The target is a lipoprotein, and the site on it is a patch of beta strands with their neighbouring loops, where an exposed strand edge and a tryptophan lie among several arginines.

Target sequence: MSSGTGITDADGHPVTVTVTPATPGEDPASALRIGIRRTPPAGEHVWSCTPEAARELAAGLLRAAEEAENAPAGRPVTVEAGRLRRGDVRDGDRAMTVESVRTDGSTVHVTWKSGAGRSWTQAYAADAAITLKRRLPEGR

Starting minibinder, 64 residues: SNMEEAMDALFFLADTLFNLVEQGKISEREAARIATDFVKFLRRQGYKGIPKSIDLKFPPRGNQ

Predicted complex (target, then binder):
Amino acid sequence: MSSGTGITDADGHPVTVTVTPATPGEDPASALRIGIRRTPPAGEHVWSCTPEAARELAAGLLRAAEEAENAPAGRPVTVEAGRLRRGDVRDGDRAMTVESVRTDGSTVHVTWKSGAGRSWTQAYAADAAITLKRRLPEGR
Amino acid sequence: SNMEEAMDALFFLADTLFNLVEQGKISEREAARIATDFVKFLRRQGYKGIPKSIDLKFPPRGNQ
């Protein structure tokens, strides 16, 4: 049953890397091709290259992955509700973004916006702990 | 954590209630009652980060 962990794209579709022989009529300088296959529901996409180009692509992919990992995306951080700001994104299964915050004494009314564009207001104690998935560094 | 899962459940419930109202399967009043009862239930479980209340607004914002 288990076929091991495969590579998927951002939409969750399988991505496979293959080695195939060159067919007659293709570039005669290469006996083997490296194929990258993506199979979305609407159809299959195959991009192929020579082994040399595949090595260059791999190097580029590794560099891009390092850049993404080193990007200054904040780690999850816990803040008090009274310190929430518009644009803060809650850490959780649902992407909930702070649309507005209104403080009334020790109570904070936070309006959350969902990914579907819906919103609702929740009243928190100002010291309630809220965990954020992303908060850009101050100074932006 | 169990508190973060409870908050995820609350957000999921709120979104589901919007769907049901839009489909005509429940009224806005019924949706508000369900959401309020769920918040009360979660607070009885002792979670510190649960809001005191929730106000579902069927917003014209997406319809302007």

All structures and changes in binding described here are computed predictions, not measurements.

Residues numbered up to 64 belong to the binder, and those from 90 upward to the target. The binder's first helix lays F11, A14 and F18 against W120, while its acidic side chains meet R90, R94 and R118. A short binder strand, K52 to L56, pairs with the target backbone at T121 and A123. Each round mutates the working design, meaning the best one so far, and only improvements carry forward.

Round 1 changes G to V at position 49 and D to S at position 55. Against the starting design, the pair likely loses heavily on binding. Loop residue G49 only grazes Y124 and A129, and D55 pairs with T121 through its backbone. The variant cannot be placed reliably on the target, and those contacts do not explain why.

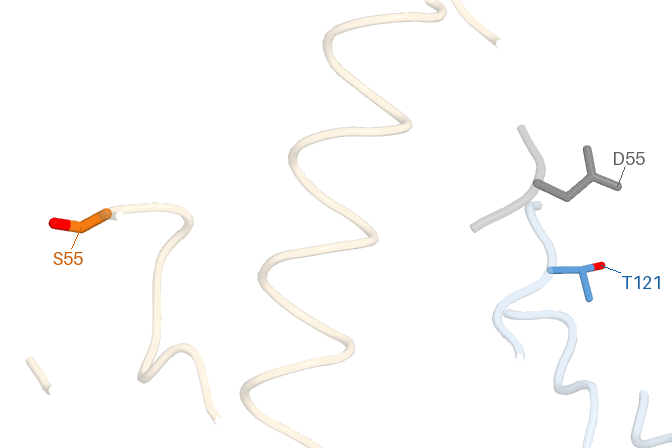
D to S at position 55 near target T121, overlaid on the earlier pose, with the old side chain gray, the new one orange and the target blue. Each close-up shows one of several predicted models, with close polar atoms joined by dashes; the text goes by what most predictions agree on, which may be fewer bonds.

Round 2 changes N to Y at position 19 and L to V at position 56. We'd expect much weaker binding. Helix residue N19 hydrogen bonds to R118, and strand residue L56 rests on W120. No dependable complex emerges; tyrosine may disrupt the hydrogen bond, or the shorter valine may fall short of the tryptophan.

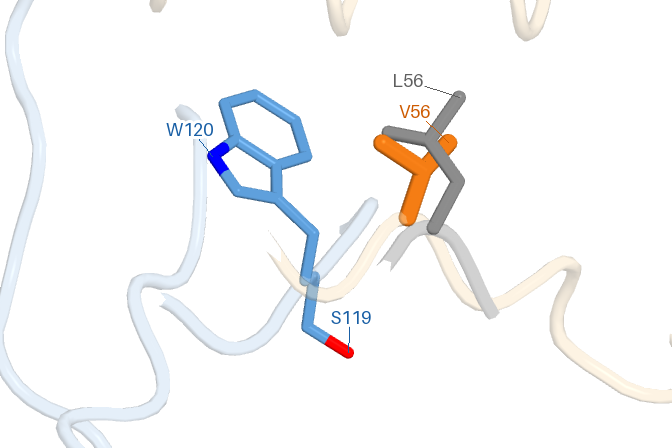
L to V at position 56, overlaid on the earlier pose beside target S119 and W120.

Round 3 changes K to H at position 57. Predicted binding is improved. The lysine, just past the binder strand, makes only glancing contact with S119 and T121. Histidine sits against S119 and W120, forms a backbone hydrogen bond with S119 and also hydrogen bonds to T121. It appears to extend the strand pairing, and it joins the working design.

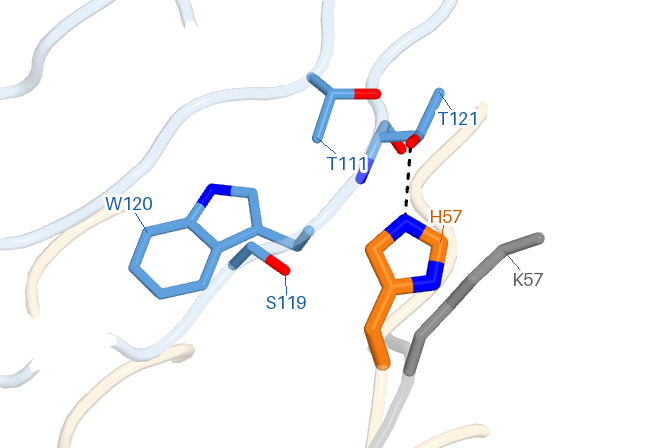
K to H at position 57, with target S119, W120 and T121.

Round 4 changes D to E at position 8 and S to Q at position 53. The binder's modelled hold is weaker. On the helix, E8 keeps the salt bridge to R90 and adds contact with G92 and a hydrogen bond to the D93 backbone, while staying near that residue's negative charge. Position 53 keeps its backbone pairing with A123. These contacts leave the loss unexplained.

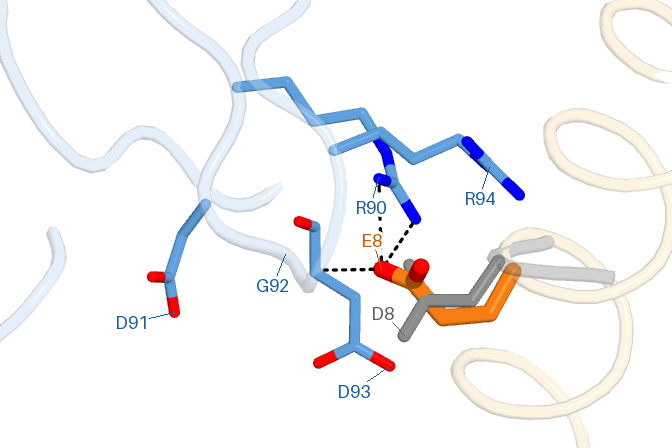
D to E at position 8, with target R90, G92 and D93.

Round 5 changes E to K at position 22 and P to R at position 51. This variant likely loses by a wide margin. Helix residue E22 forms a salt bridge with R118, and loop residue P51 nestles against Q122 and Y124. With no reliable placement for the variant, repulsion from R118 and loss of the proline's fit are both plausible causes.

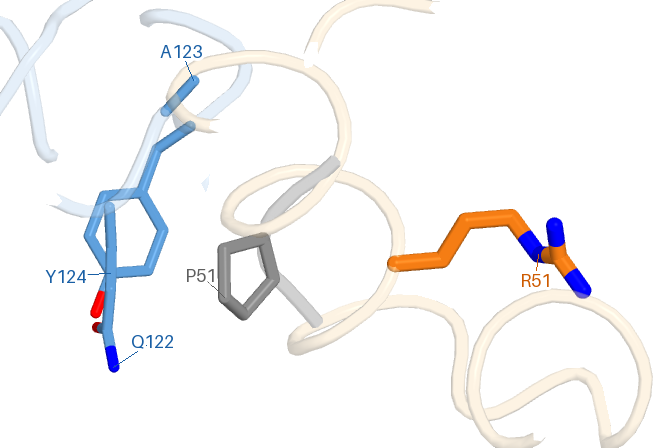
P to R at position 51, overlaid on the earlier pose beside target Q122 and Y124.

Round 6 changes E to K at position 4 and N to D at position 19. We'd expect stronger binding than the working design's. D19 turns a hydrogen bond with R118 into a salt bridge. Position 4 stays peripheral, moving from the fringe of R90 and T131 to that of D91 and G92, where a positive charge may suit the acidic loop. Either mutation could account for the gain, and both are kept.

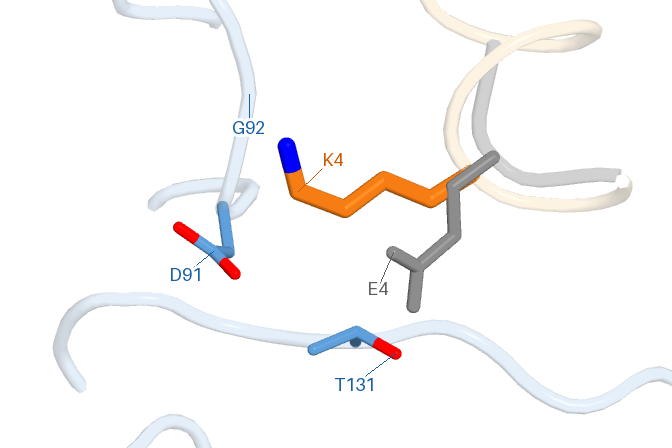
E to K at position 4, with target D91, G92 and T131.

Round 7 changes F to D at position 18 and I to S at position 54. Predicted binding is severely impaired. F18 lies against R118 and W120, and I54 against W120 and Q122. The variant has no trustworthy bound structure, perhaps because small polar side chains cannot cover the tryptophan from helix and strand.

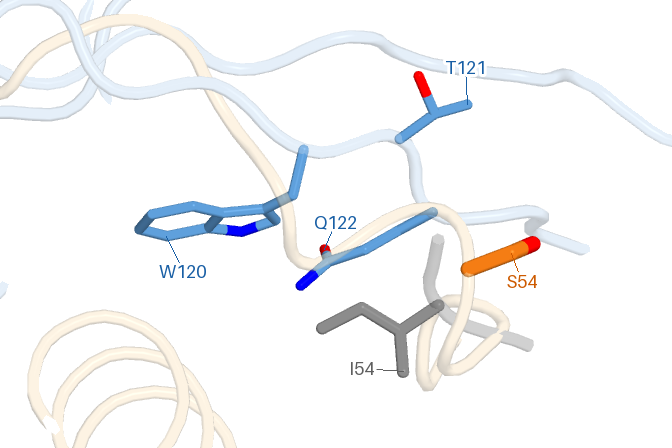
I to S at position 54, overlaid on the earlier pose beside target W120 and Q122.

Round 8 changes D to L at position 8 and I to T at position 54. The computed hold is far weaker, and the binder's placement is uncertain. Leucine cannot replace the salt bridge from D8 to R90, and threonine offers W120 less nonpolar surface than isoleucine. Either loss may be responsible.

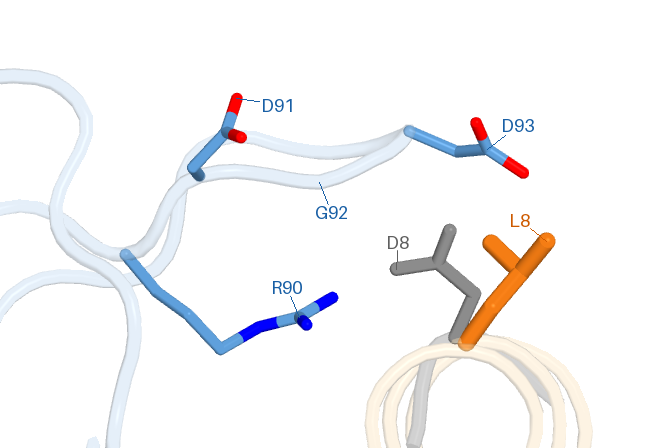
D to L at position 8, overlaid on the earlier pose beside target R90 and D93.

Round 9 changes F to V at position 12 and L to T at position 56. The pair likely falls far behind on binding. Helix residue F12 only brushes R94, whereas L56 rests on W120, and the variant finds no convincing fit. Together with round 2, this suggests that position 56 needs leucine's reach, though neither round isolates it.

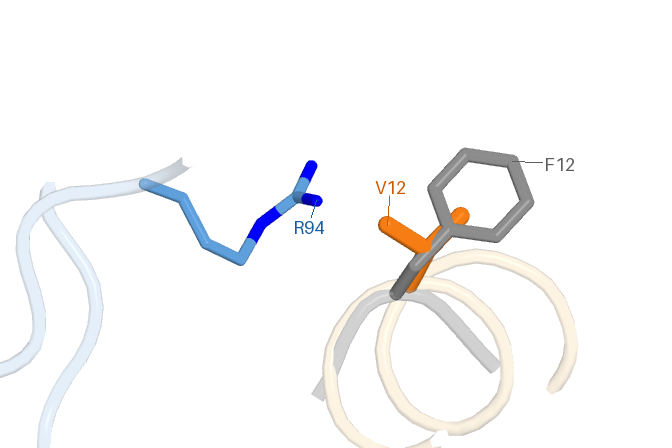
F to V at position 12, overlaid on the earlier pose beside target R94.

Round 10 changes A to V at position 14 and D to E at position 15. We'd expect far weaker binding. From the helix, D15 bridges both R94 and R118; the longer glutamate keeps R118 and gains a hydrogen bond to S114, but gives up R94. V14 still touches W120. The lost salt bridge or extra bulk against the tryptophan could explain the drop.

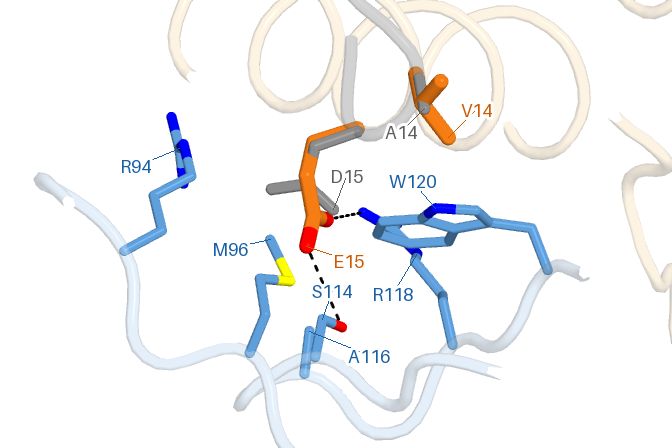
A to V at position 14 and D to E at position 15, with target R94, S114, R118 and W120.

Round 11 changes K to V at position 52 and S to E at position 53. Modelled binding is impaired. Both strand positions keep their backbone pairing with A123. Valine, however, trades the lysine's hydrogen bond to T107 and contact with A125 for contact with A123, which may be a poor exchange.

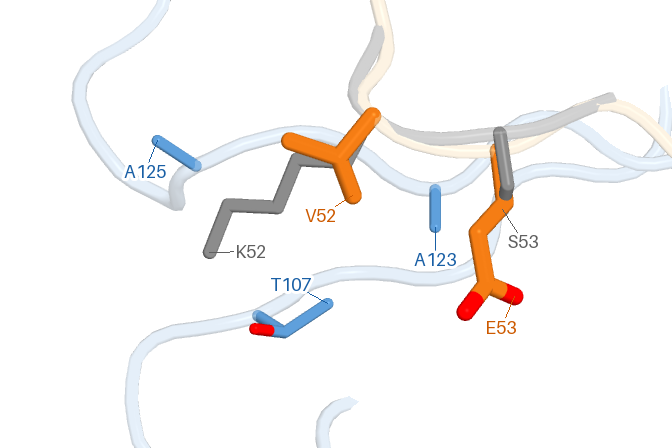
K to V at position 52 and S to E at position 53, with target T107, A123 and A125.

Round 12 changes P to R at position 51 on its own. The predicted hold is far weaker, with no dependable bound arrangement. Compact, rigid proline probably both fits against Q122 and Y124 and shapes the entry to the strand, as a long, flexible arginine would not. This mutation could suffice to explain round 5, leaving the effect at position 22 unknown.

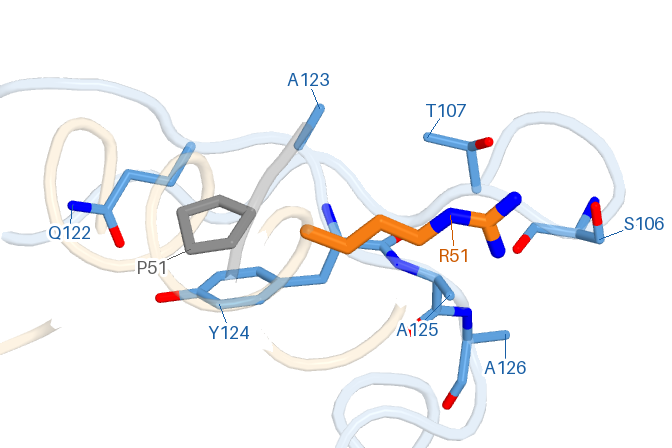
P to R at position 51, overlaid on the earlier pose beside target Q122, A123 and Y124.

Round 13 changes G to D at position 49 and D to V at position 55. Against the working design, the pair likely wins on binding. Where glycine only skims Y124 and A128, D49 lies against A128 and A129 and hydrogen bonds to the A129 backbone. V55 keeps the backbone pairing with T121, and valine's preference for strands may steady it. Their shares cannot be separated, and both carry forward.

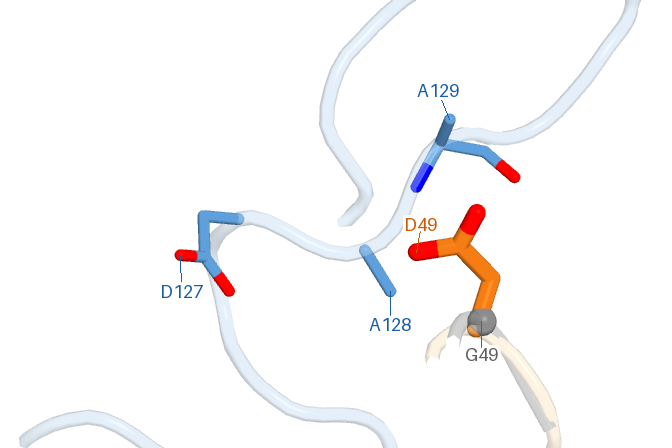
G to D at position 49, with target D127, A128 and A129.

Round 14 changes F to S at position 11 and S to A at position 53. We'd expect weaker binding. F11 contacts R90, R94, M96, W112, W120 and Q122, a surface that serine scarcely reaches, while A53 keeps the pairing with A123. Losing the ring probably outweighs the contacts gained elsewhere, including a salt bridge from K4 to D93.

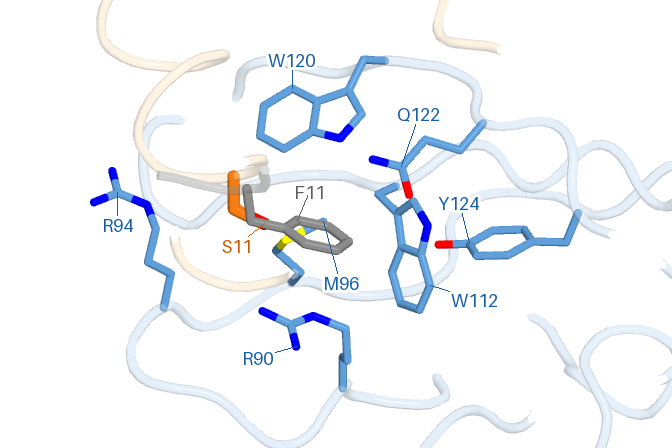
F to S at position 11, with target R90, M96, W112 and W120.

Round 15 changes K to R at position 4 and M to Y at position 7. Computed binding is impaired. In the working design's helix, K4 now rests on D91 and M7 on Y124. Both replacements make only faint contact, suggesting that the larger side chains sit less well here, even though D8 gains a hydrogen bond to the D93 backbone.

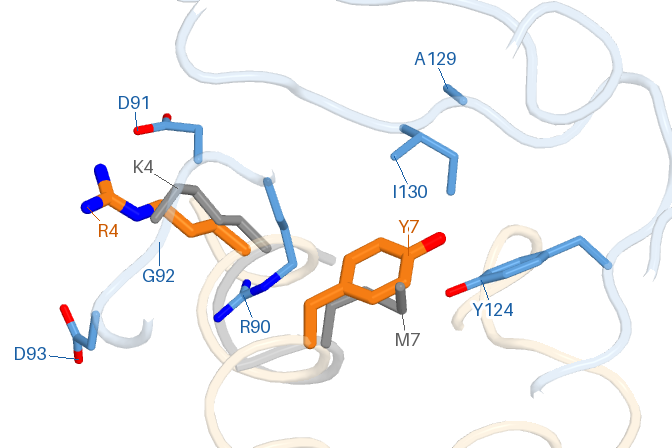
K to R at position 4 and M to Y at position 7, with target R90, D91 and Y124.

Round 16 changes A to Y at position 14 and P to L at position 51. The expected hold is much weaker. Y14 stays on W120 and adds a hydrogen bond to Q122, while L51 keeps Y124 but loses Q122. F11 also loses Q122, and D49 parts from A129. Despite new contacts from K4 and M7, the added bulk or altered loop seems to unseat neighbouring residues.

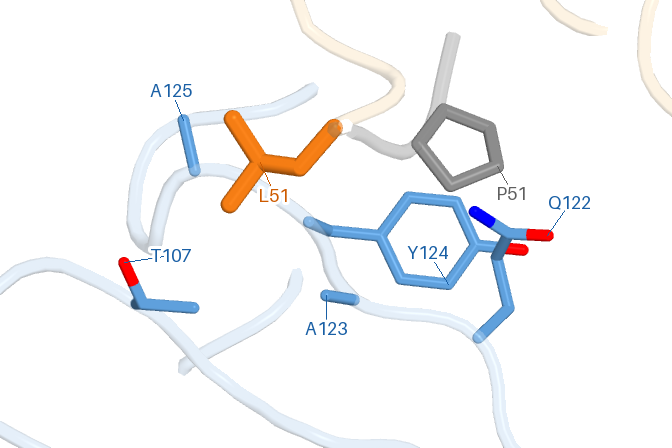
P to L at position 51, with target Q122 and Y124.

Round 17 changes F to R at position 18 and S to W at position 53. The variant likely loses badly on binding and cannot be placed with confidence. Arginine would replace the ring lying on W120 and R118 with a charge that may repel R118. S53 pairs with A123 through its backbone, but a bulky tryptophan there could also contribute.

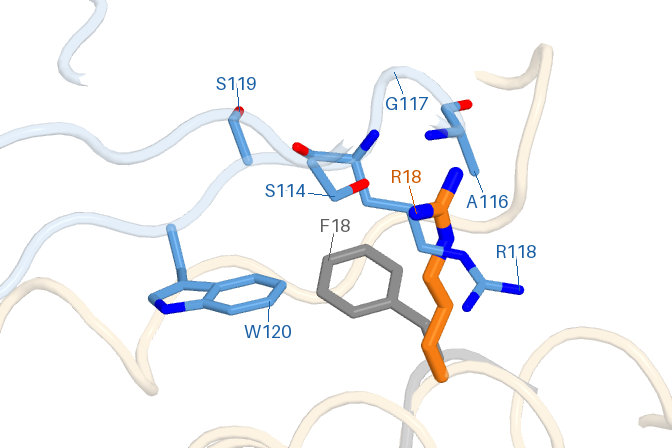
F to R at position 18, overlaid on the earlier pose beside target R118 and W120.

The best design overall is the one from round 13, predicted to bind far better than the start. It carries E to K at position 4, N to D at position 19, G to D at position 49, D to V at position 55 and K to H at position 57.

Final sequence: SNMKEAMDALFFLADTLFDLVEQGKISEREAARIATDFVKFLRRQGYKDIPKSIVLHFPPRGNQ

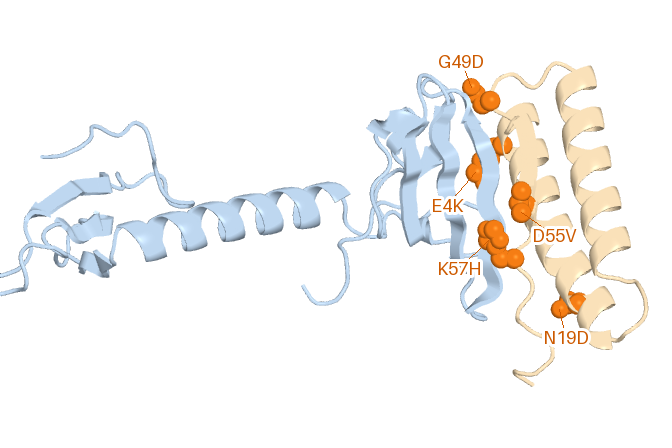
The whole final complex, with the target pale blue, the binder pale orange and side chains that differ from the start as orange spheres.

The predictions favor a binder that surrounds target W120 with nonpolar side chains: phenylalanines at 11 and 18, a small alanine at 14, isoleucine at 54 and leucine at 56. Around that core they favor acids facing the target's arginines, with D8 at R90, D15 between R94 and R118, and D19 and E22 at R118. Along the strand edge they favor unbroken backbone pairing, entered through P51 and K52 and extended by H57. K4, D49 and V55 belong to favored pairs, but only positions 51 and 57 are tested alone.

The same predictions argue against shrinking the large core residues or making them polar, adding bulk at 7 or 14, placing positive charge beside R118, and replacing P51. Even lengthening aspartate to glutamate at 8 or 15 deserves caution, since each appears in a variant with weaker predicted binding.